The target is the pilus assembly protein HicB from Verrucomicrobiae, possibly a single domain of it.

Target sequence: MKARTEIEAIASRYLKWVRWSEEDECYVGSIPDLCGDCCHGDDEALVYAKLVSIAEDLVADFLEKGQLPRISARLQVAEPV

The binder is a nanobody, numbered here sequentially along its chain. Starting sequence: EVQLLESGGGLVQPGGSLRLSCAASGRIKFPISMAWFRQAPGKERELVSEIYFIDNIYYADSVKGRFTISRDNSKNTLYLQMNSLKPEDTAVYYCNARIINGGEIVDYWGQGTLVTVSS

Folding the sequences together gives this model.
Amino acid sequence: MKARTEIEAIASRYLKWVRWSEEDECYVGSIPDLCGDCCHGDDEALVYAKLVSIAEDLVADFLEKGQLPRISARLQVAEPV
Amino acid sequence: EVQLLESGGGLVQPGGSLRLSCAASGRIKFPISMAWFRQAPGKERELVSEIYFIDNIYYADSVKGRFTISRDNSKNTLYLQMNSLKPEDTAVYYCNARIINGGEIVDYWGQGTLVTVSS
């Protein structure tokens, strides 16, 4: 089992999601609390891998500034409560 | 292919105000942030203020309370309102945009606008 860096541990806490975009005819990746929509591609799994890398880069940047964004995004549940 | 064009620099007395503008053109698909940097003679370029598209705003300690960054998304324009200017604010001010391209963060820079604060 690999040890995670502090940046990896923090970045893993941010919601990342991938969706098909009919308008763009590709998958679009998003990190709502760090960058919003921020990558795309034809391979859904590869788009998710890009999101992981982007999240780590942005977390490092925000940590240097002392400004780590709040983790506020949540997956919506189809049948809440 | 993003082009940034700064304007609004000039000569101003201590205590005065200036408003810098930066017009962005070209295709911006996945923006991260826009920022102002400055470089005084003999010094390294330093970050002055950054506004993220997720609405987080950063100010360097030296400008907090005096400078205000803002963005007009309808015109793709970044502003820096500089109040209570001091001689140490004298520098070339550069507009910066950070955009994701191919899964990597890429910086684009303007050519700069000179701000001189002198009696």

All structures and binding outcomes below are computed, the latter from a model's own judgement of each interface; none has been measured.

## Variant 1: Asn56 and Tyr58

The first variant combines Asn56→Val + Tyr58→Gln, both in CDR2. The modelled interface deteriorates sharply, so the starting design remains the incumbent. There, Asn56 packs against target Phe62, and Tyr58 lies over target Lys65 and Gln67. With both substitutions the model no longer settles on a placement, so no new contacts can be read. A likely contributor is the loss of Tyr58's broad aromatic surface, which glutamine cannot replace.

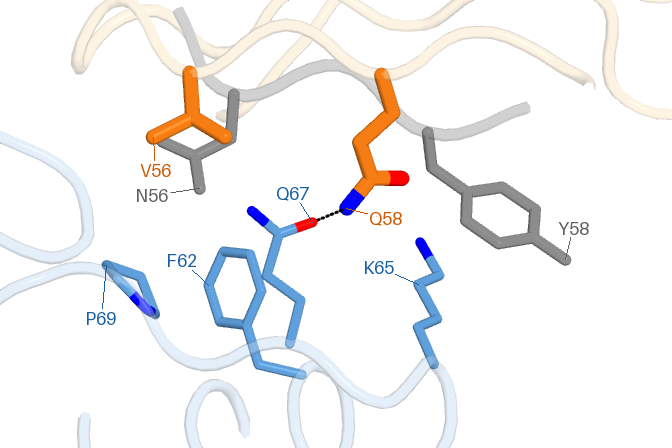
Asn56→Val and Tyr58→Gln in close-up, with the old side chains gray, the new ones orange and target residues Phe62, Lys65, Gln67 and Pro69 blue. These views use one predicted model apiece and draw its polar contacts as dashes; the text follows the consensus of the predictions, so the two can differ.

## Variant 2: Phe30 and Ile54

Here Phe30→His in CDR1 joins Ile54→Leu in CDR2. The pair is expected to be a far weaker binder, and neither substitution is kept. In the incumbent, Phe30 packs along target Asp37, Cys38, Cys39 and His40, while Ile54 sits among Asp33, Leu34, Cys35, Phe62 and Pro69. The variant's binding mode is uncertain, leaving its contacts unknown. Histidine's smaller ring may cover the Asp37–His40 strand less well, but the two changes cannot be separated.

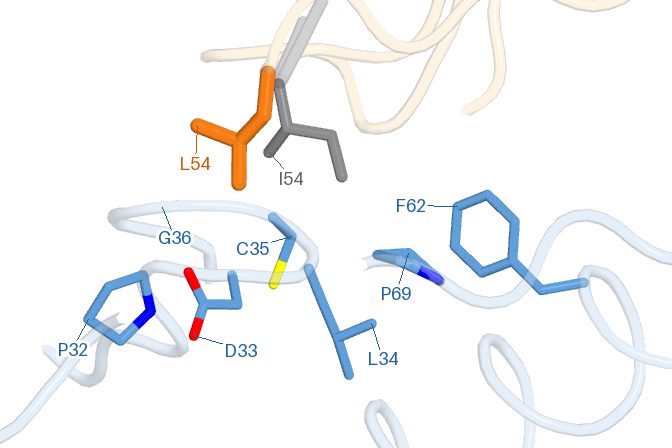
Ile54→Leu in close-up, with target residues including Leu34, Cys35, Phe62 and Pro69.

## Variant 3: Phe30 and Gly103

Phe30→Ile is paired with Gly103→Glu in CDR3. Predicted affinity decreases greatly, and the incumbent stands. Phe30 again starts on the Asp37–His40 strand; Gly103 only grazes target Lys50 and Ile54. The new glutamate could in principle attract Lys50, yet the model finds no dependable pose in which to check this. Isoleucine is greasy but not aromatic, so a loss of flat ring surface at position 30 is a plausible part of the problem.

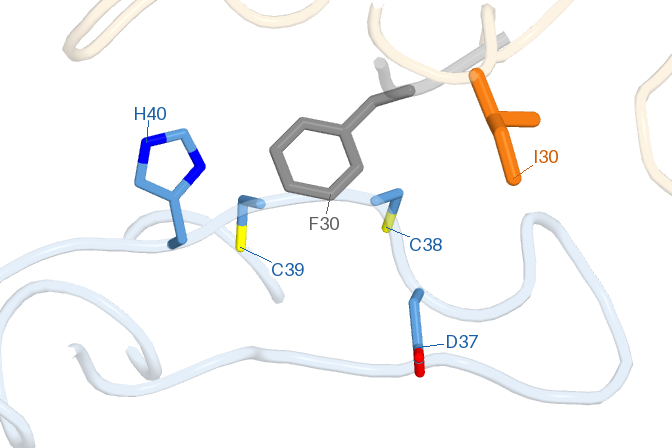
Phe30→Ile in close-up, beside target residues Asp37, Cys38, Cys39 and His40.

## Variant 4: Ile54 and Ile105

This variant brings back Ile54→Leu, now with Ile105→Phe in CDR3. It is predicted to be a weaker binder, and the incumbent is unchanged. Leu54 keeps target Leu34 and Cys35 but loses Asp33, Phe62 and Pro69. Phe105 does gain packing on Ile54, Asp57 and Leu58 of the target, where Ile105 had made only marginal contact. Meanwhile the binder's Arg98 loses its salt bridge with target Asp61. The larger ring may come at the cost of that charge pairing.

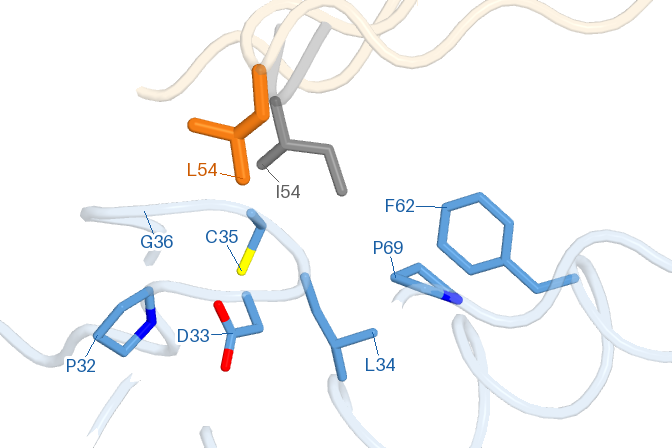
Ile54→Leu in close-up, with target residues including Asp33, Leu34, Cys35, Phe62 and Pro69.

## Variant 5: Ile57 and Tyr58

Two neighbours in CDR2 change together: Ile57→Val + Tyr58→Gln. The modelled interface deteriorates badly, and both substitutions are dropped. Ile57 contributes a hydrogen bond from its backbone to target Gln67, beside Tyr58's packing on Lys65 and Gln67. The variant has no reliable predicted pose. Since valine retains a backbone and a greasy side chain, the loss of the aromatic ring at 58 looks the likelier cause, though this pairing does not prove it.

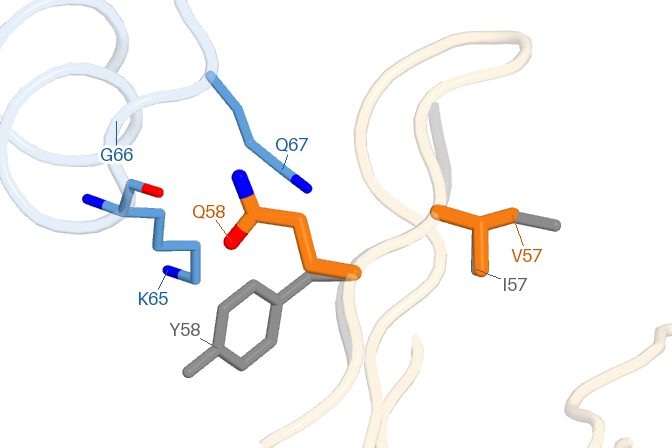
Ile57→Val and Tyr58→Gln laid onto the earlier design's pose, near target residues Lys65, Gly66 and Gln67.

## Variant 6: Phe30 and Gly102

Phe30→Tyr is combined with Gly102→Asp in CDR3. Predicted affinity increases, and both substitutions carry forward in a new incumbent. Tyr30 retains all of phenylalanine's packing on Asp37, Cys38, Cys39 and His40, and adds a hydrogen bond to His40. Asp102 forms a salt bridge with target Lys50, where glycine had no steady contact. The gain plausibly reflects these added polar and charged interactions, in shares that cannot be divided.

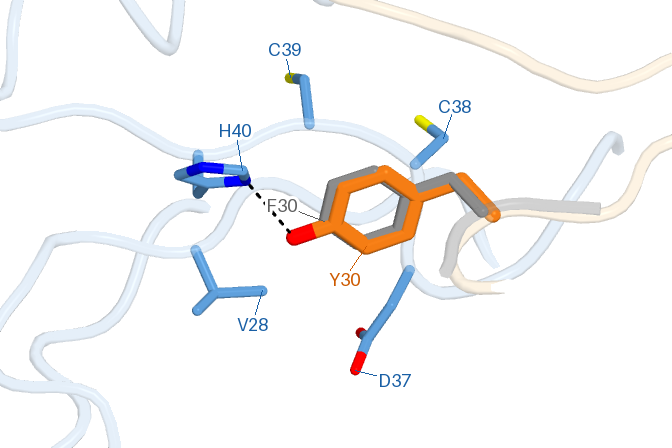
Phe30→Tyr in close-up, with target residues including Asp37, Cys38, Cys39 and His40.

## Variant 7: Tyr30, Tyr52, Ile57 and Ile100

Four substitutions arrive at once: Tyr30→Phe + Tyr52→Thr + Ile57→Ser + Ile100→Met. This is expected to be a much weaker binder, and the incumbent holds. Tyr52 hydrogen-bonds to target Asp61 and Lys65 and packs on Phe62 and Lys65; Ile100 packs on Cys38 and Ile54. No trustworthy pose shows what replaces these contacts. Threonine and serine are small, so lost side-chain surface in CDR2 is a reasonable suspicion.

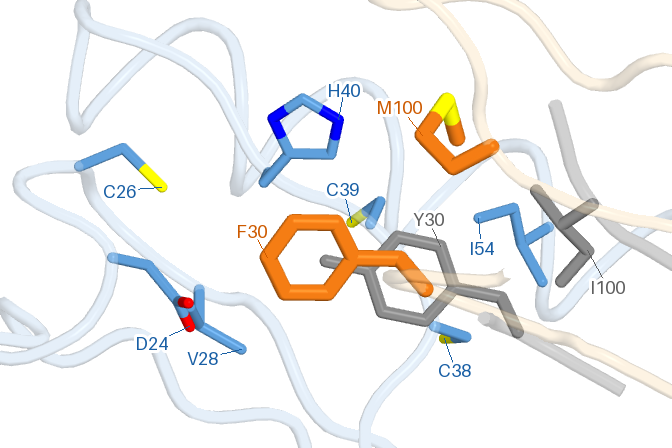
Tyr30→Phe and Ile100→Met in close-up, with target residues including Cys38, Cys39, His40 and Ile54.

## Variant 8: Tyr30 and Tyr52

Tyr30→Phe returns, this time with only Tyr52→His. The modelled interface again deteriorates strongly, and neither change is adopted. Phe30 still packs on the same four target residues but gives up the hydrogen bond to His40. His52 touches Phe62 alone, losing both hydrogen bonds, to Asp61 and Lys65, and the packing on Lys65. The binder's Leu47 picks up Lys65, evidently without compensating. The smaller histidine ring seems unable to do all of tyrosine's work.

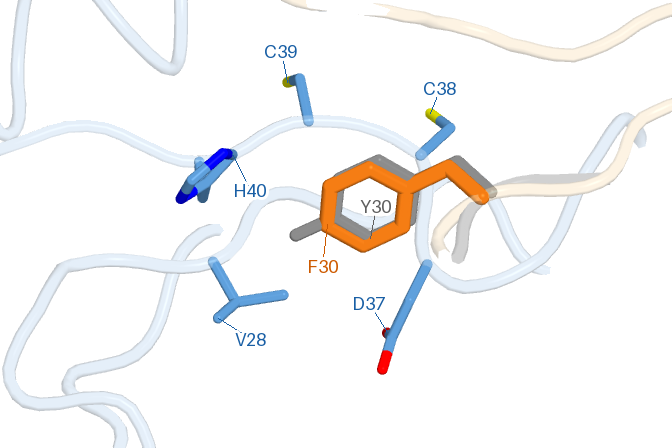
Tyr30→Phe in close-up, with target residues including Asp37, Cys38, Cys39 and His40.

## Variant 9: Tyr30, Pro31, Ile57 and Gly103

The set is Tyr30→Phe + Pro31→Gln + Ile57→Leu + Gly103→Phe. Predicted affinity falls steeply, so the incumbent survives intact. The hydrogen bond to His40 disappears, while Gln31 keeps only proline's slight contact with target Cys35. Leu57 preserves the backbone hydrogen bond to Gln67. Phe103 now packs on Lys50, but Asp102 loses its salt bridge with that same lysine. A bulky side chain at 103 may interfere with the neighbouring charge pair.

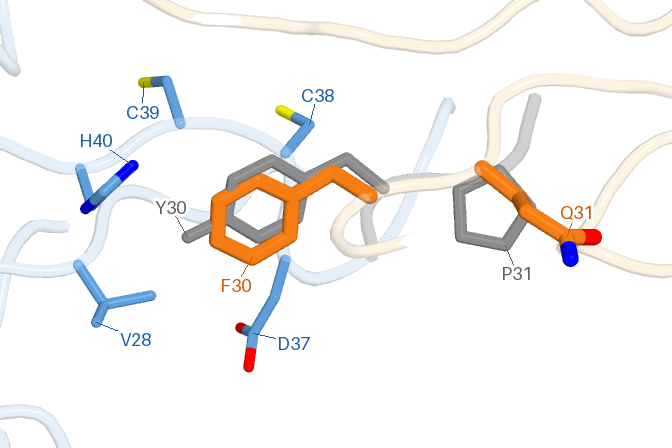
Tyr30→Phe and Pro31→Gln in close-up, with target residues including Asp37, Cys38, Cys39 and His40.

## Variant 10: Tyr30, Asp102, Gly103 and Ile105

This variant carries Tyr30→Ile + Asp102→Asn + Gly103→Arg + Ile105→His. It is predicted to bind far more weakly, and nothing is carried forward. The incumbent's Tyr30 packing and its Asp102–Lys50 salt bridge are both at stake, but the model offers no firm pose to show their fate. Asparagine removes the negative charge facing Lys50 and Arg103 adds a positive one nearby, a combination likely to be unfavourable.

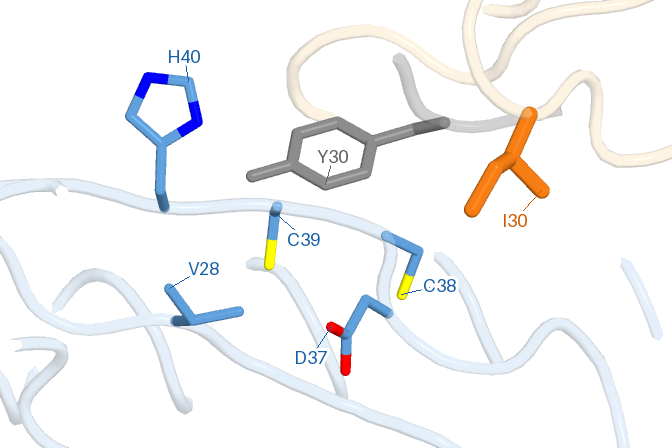
Tyr30→Ile laid onto the earlier design's pose, with target residues including Asp37, Cys38, Cys39 and His40.

## Variant 11: Asn56 and Ile105

Asn56→Glu in CDR2 is joined by Ile105→Leu in CDR3. The modelled interface improves, and the incumbent now includes both. Glu56 keeps the packing on target Phe62 and extends it to Pro69. Leu105 packs on Asp57 and Leu58, which Ile105 had only grazed. Better surface coverage at the two sites is the simplest reading, without showing which matters more.

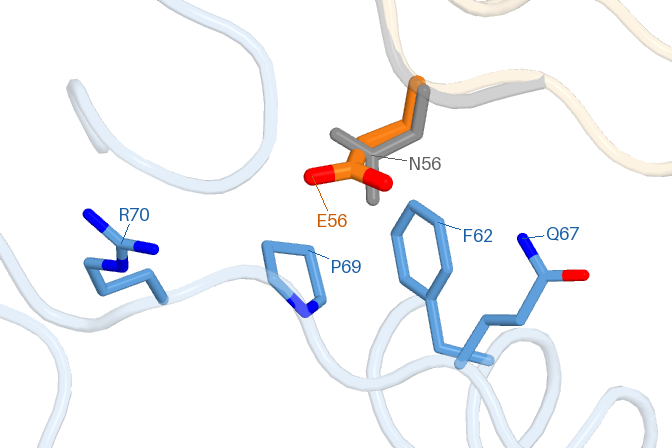
Asn56→Glu in close-up, with target residues Phe62, Gln67, Pro69 and Arg70.

## Variant 12: Phe53, Tyr58, Ile99 and Asp107

Four substitutions are combined: Phe53→Val + Tyr58→Phe in CDR2, and Ile99→Arg + Asp107→Ser in CDR3. The result is expected to be a stronger binder, and all four are retained. Val53 gains packing on target Cys35, where Phe53 had no steady contact. Phe58 still covers Lys65 and Gln67, suggesting that the ring matters more here than tyrosine's hydroxyl. Arg99 and Ser107 make no steady contact, so any contribution from them is unexplained. Elsewhere, Ile32 gains Cys35, Tyr52 gains Lys65 and Ile54 gains Asp33, while Leu105 loses Asp57.

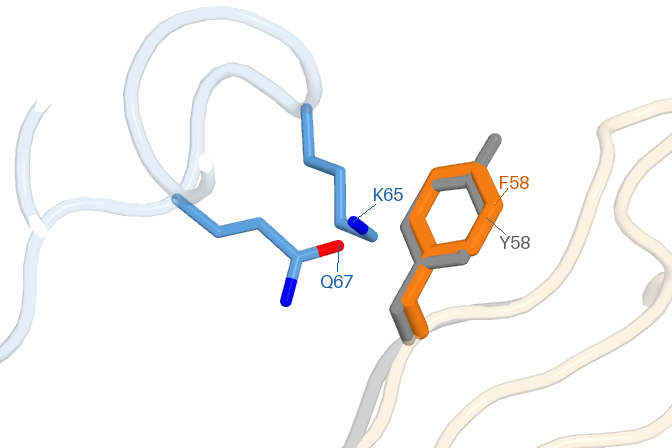
Tyr58→Phe in close-up, over target residues Lys65 and Gln67.

## Variant 13: Ile54, Phe58, Gly103 and Leu105

The next combination is Ile54→Val + Phe58→Tyr + Gly103→Asp + Leu105→Pro. Predicted affinity decreases sharply, leaving the incumbent in place. Val54 holds Asp33, Leu34 and Cys35 but loses Phe62 and Pro69, consistent with its shorter side chain. Tyr58 packs just as Phe58 did, and Asp103 even gains a salt bridge with Lys50. Against that, Pro105 loses its slight contact with Asp57, Tyr30 loses Cys39 and the hydrogen bond to His40, and Ile32 loses Leu58.

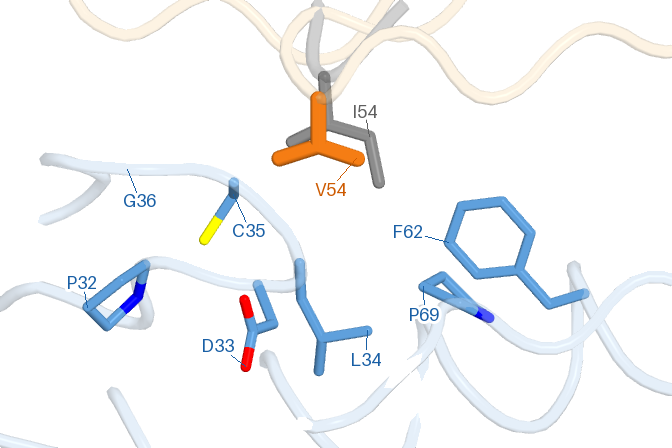
Ile54→Val in close-up, with target residues including Asp33, Leu34, Cys35, Phe62 and Pro69.

## Variant 14: Tyr30, Ile32, Asp55 and Arg98

Tyr30→Phe + Ile32→Val affect CDR1, Asp55→Gly CDR2 and Arg98→Lys CDR3. The modelled interface deteriorates, and the incumbent is kept. Phe30 lacks the hydrogen bond to His40; Val32 loses Cys35 and only skims Leu58. Position 55 has no steady contact either way. Lys98 makes no steady contact, so the salt bridge with Asp61 is gone. Positive charge alone apparently does not preserve arginine's role.

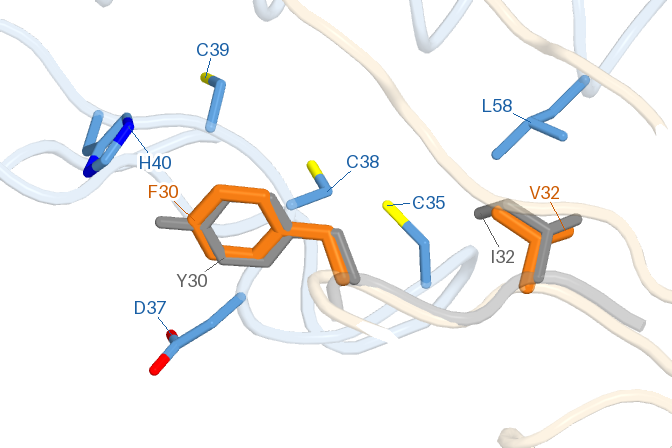
Tyr30→Phe and Ile32→Val in close-up, with target residues including Cys35, Cys38, His40 and Leu58.

## Variant 15: Tyr30 and Pro31

Two adjacent CDR1 residues change: Tyr30→Phe + Pro31→Leu. The variant is predicted to be a weaker binder, and neither substitution is accepted. Phe30 retains Asp37 and Cys38 but loses its packing on Cys39 and His40 along with the hydrogen bond to His40. Leu31 gives up proline's faint contact with Cys35. The lost polar interaction at 30 probably contributes, though Leu31 may also be involved.

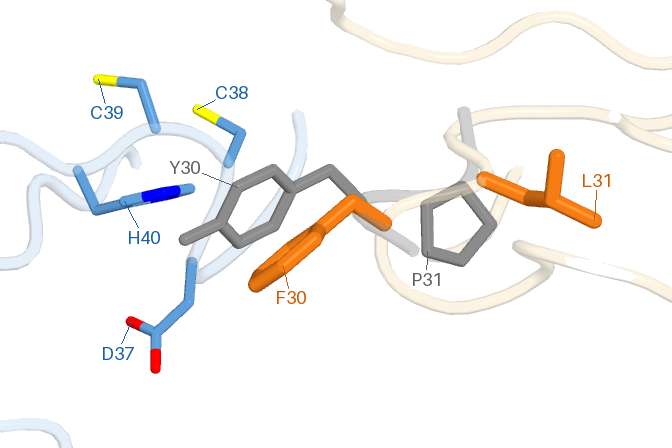
Tyr30→Phe and Pro31→Leu in close-up, beside target residues Asp37, Cys38, Cys39 and His40.

## Variant 16: Pro31, Tyr52, Ile54 and Arg98

This variant joins Pro31→Glu + Tyr52→Glu + Ile54→Val + Arg98→Tyr. Predicted affinity drops heavily, and the incumbent is unchanged. Its Tyr52 and Arg98 both engage target Asp61, through a hydrogen bond and a salt bridge respectively. The variant's pose is too uncertain to reveal new contacts. Placing Glu52 near Asp61 while removing Arg98's positive charge probably creates an unfavourable charge balance.

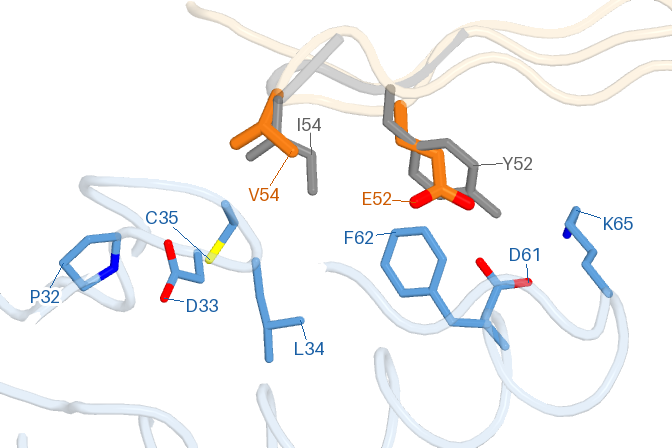
Tyr52→Glu and Ile54→Val laid onto the earlier design's pose, with target residues including Leu34, Cys35, Asp61, Phe62 and Lys65.

## The best design

The best design overall is the incumbent established by variant 12. It carries Phe30→Tyr, Phe53→Val, Asn56→Glu, Tyr58→Phe, Ile99→Arg, Gly102→Asp, Ile105→Leu and Asp107→Ser, and its predicted improvement over the start is large.

Final sequence: EVQLLESGGGLVQPGGSLRLSCAASGRIKYPISMAWFRQAPGKERELVSEIYVIDEIFYADSVKGRFTISRDNSKNTLYLQMNSLKPEDTAVYYCNARRINDGELVSYWGQGTLVTVSS

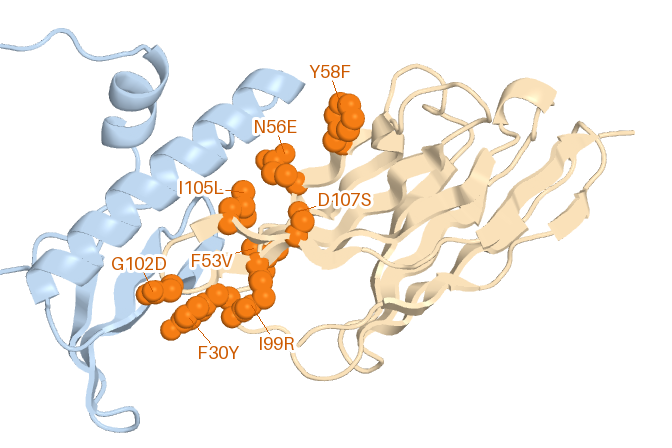
The whole final complex, with the target pale blue, the binder pale orange and the side chains that differ from the start shown as orange spheres.

## What this target wants from a binder

Every variant combines substitutions, so these lessons are what the predictions favor, not isolated effects.

Along target Asp37–His40, they favor an aromatic residue at binder position 30, preferably tyrosine, which adds a hydrogen bond to His40. Histidine and isoleucine there appear only in weaker variants. Position 54 favors isoleucine, which fills the pocket between Leu34, Cys35, Phe62 and Pro69; leucine and valine each lose part of that contact wherever a pose can be read.

Around Asp61 and Lys65, tyrosine at 52 and arginine at 98 look valuable, and position 58 needs an aromatic ring: phenylalanine or tyrosine, not glutamine. Ile57 is best left alone, although its bond to Gln67 comes from the backbone. Glu50 pairs with Lys65 throughout the final interface but is never varied.

Near Lys50, an acid at 102 is favored, while bulk or positive charge at 103 is a risk. Glutamate at 56, leucine at 105 and valine at 53 suit their surroundings, each supported only as part of a successful combination. Above all, avoid trading an established charge pair or a well-filled greasy contact for a single new one.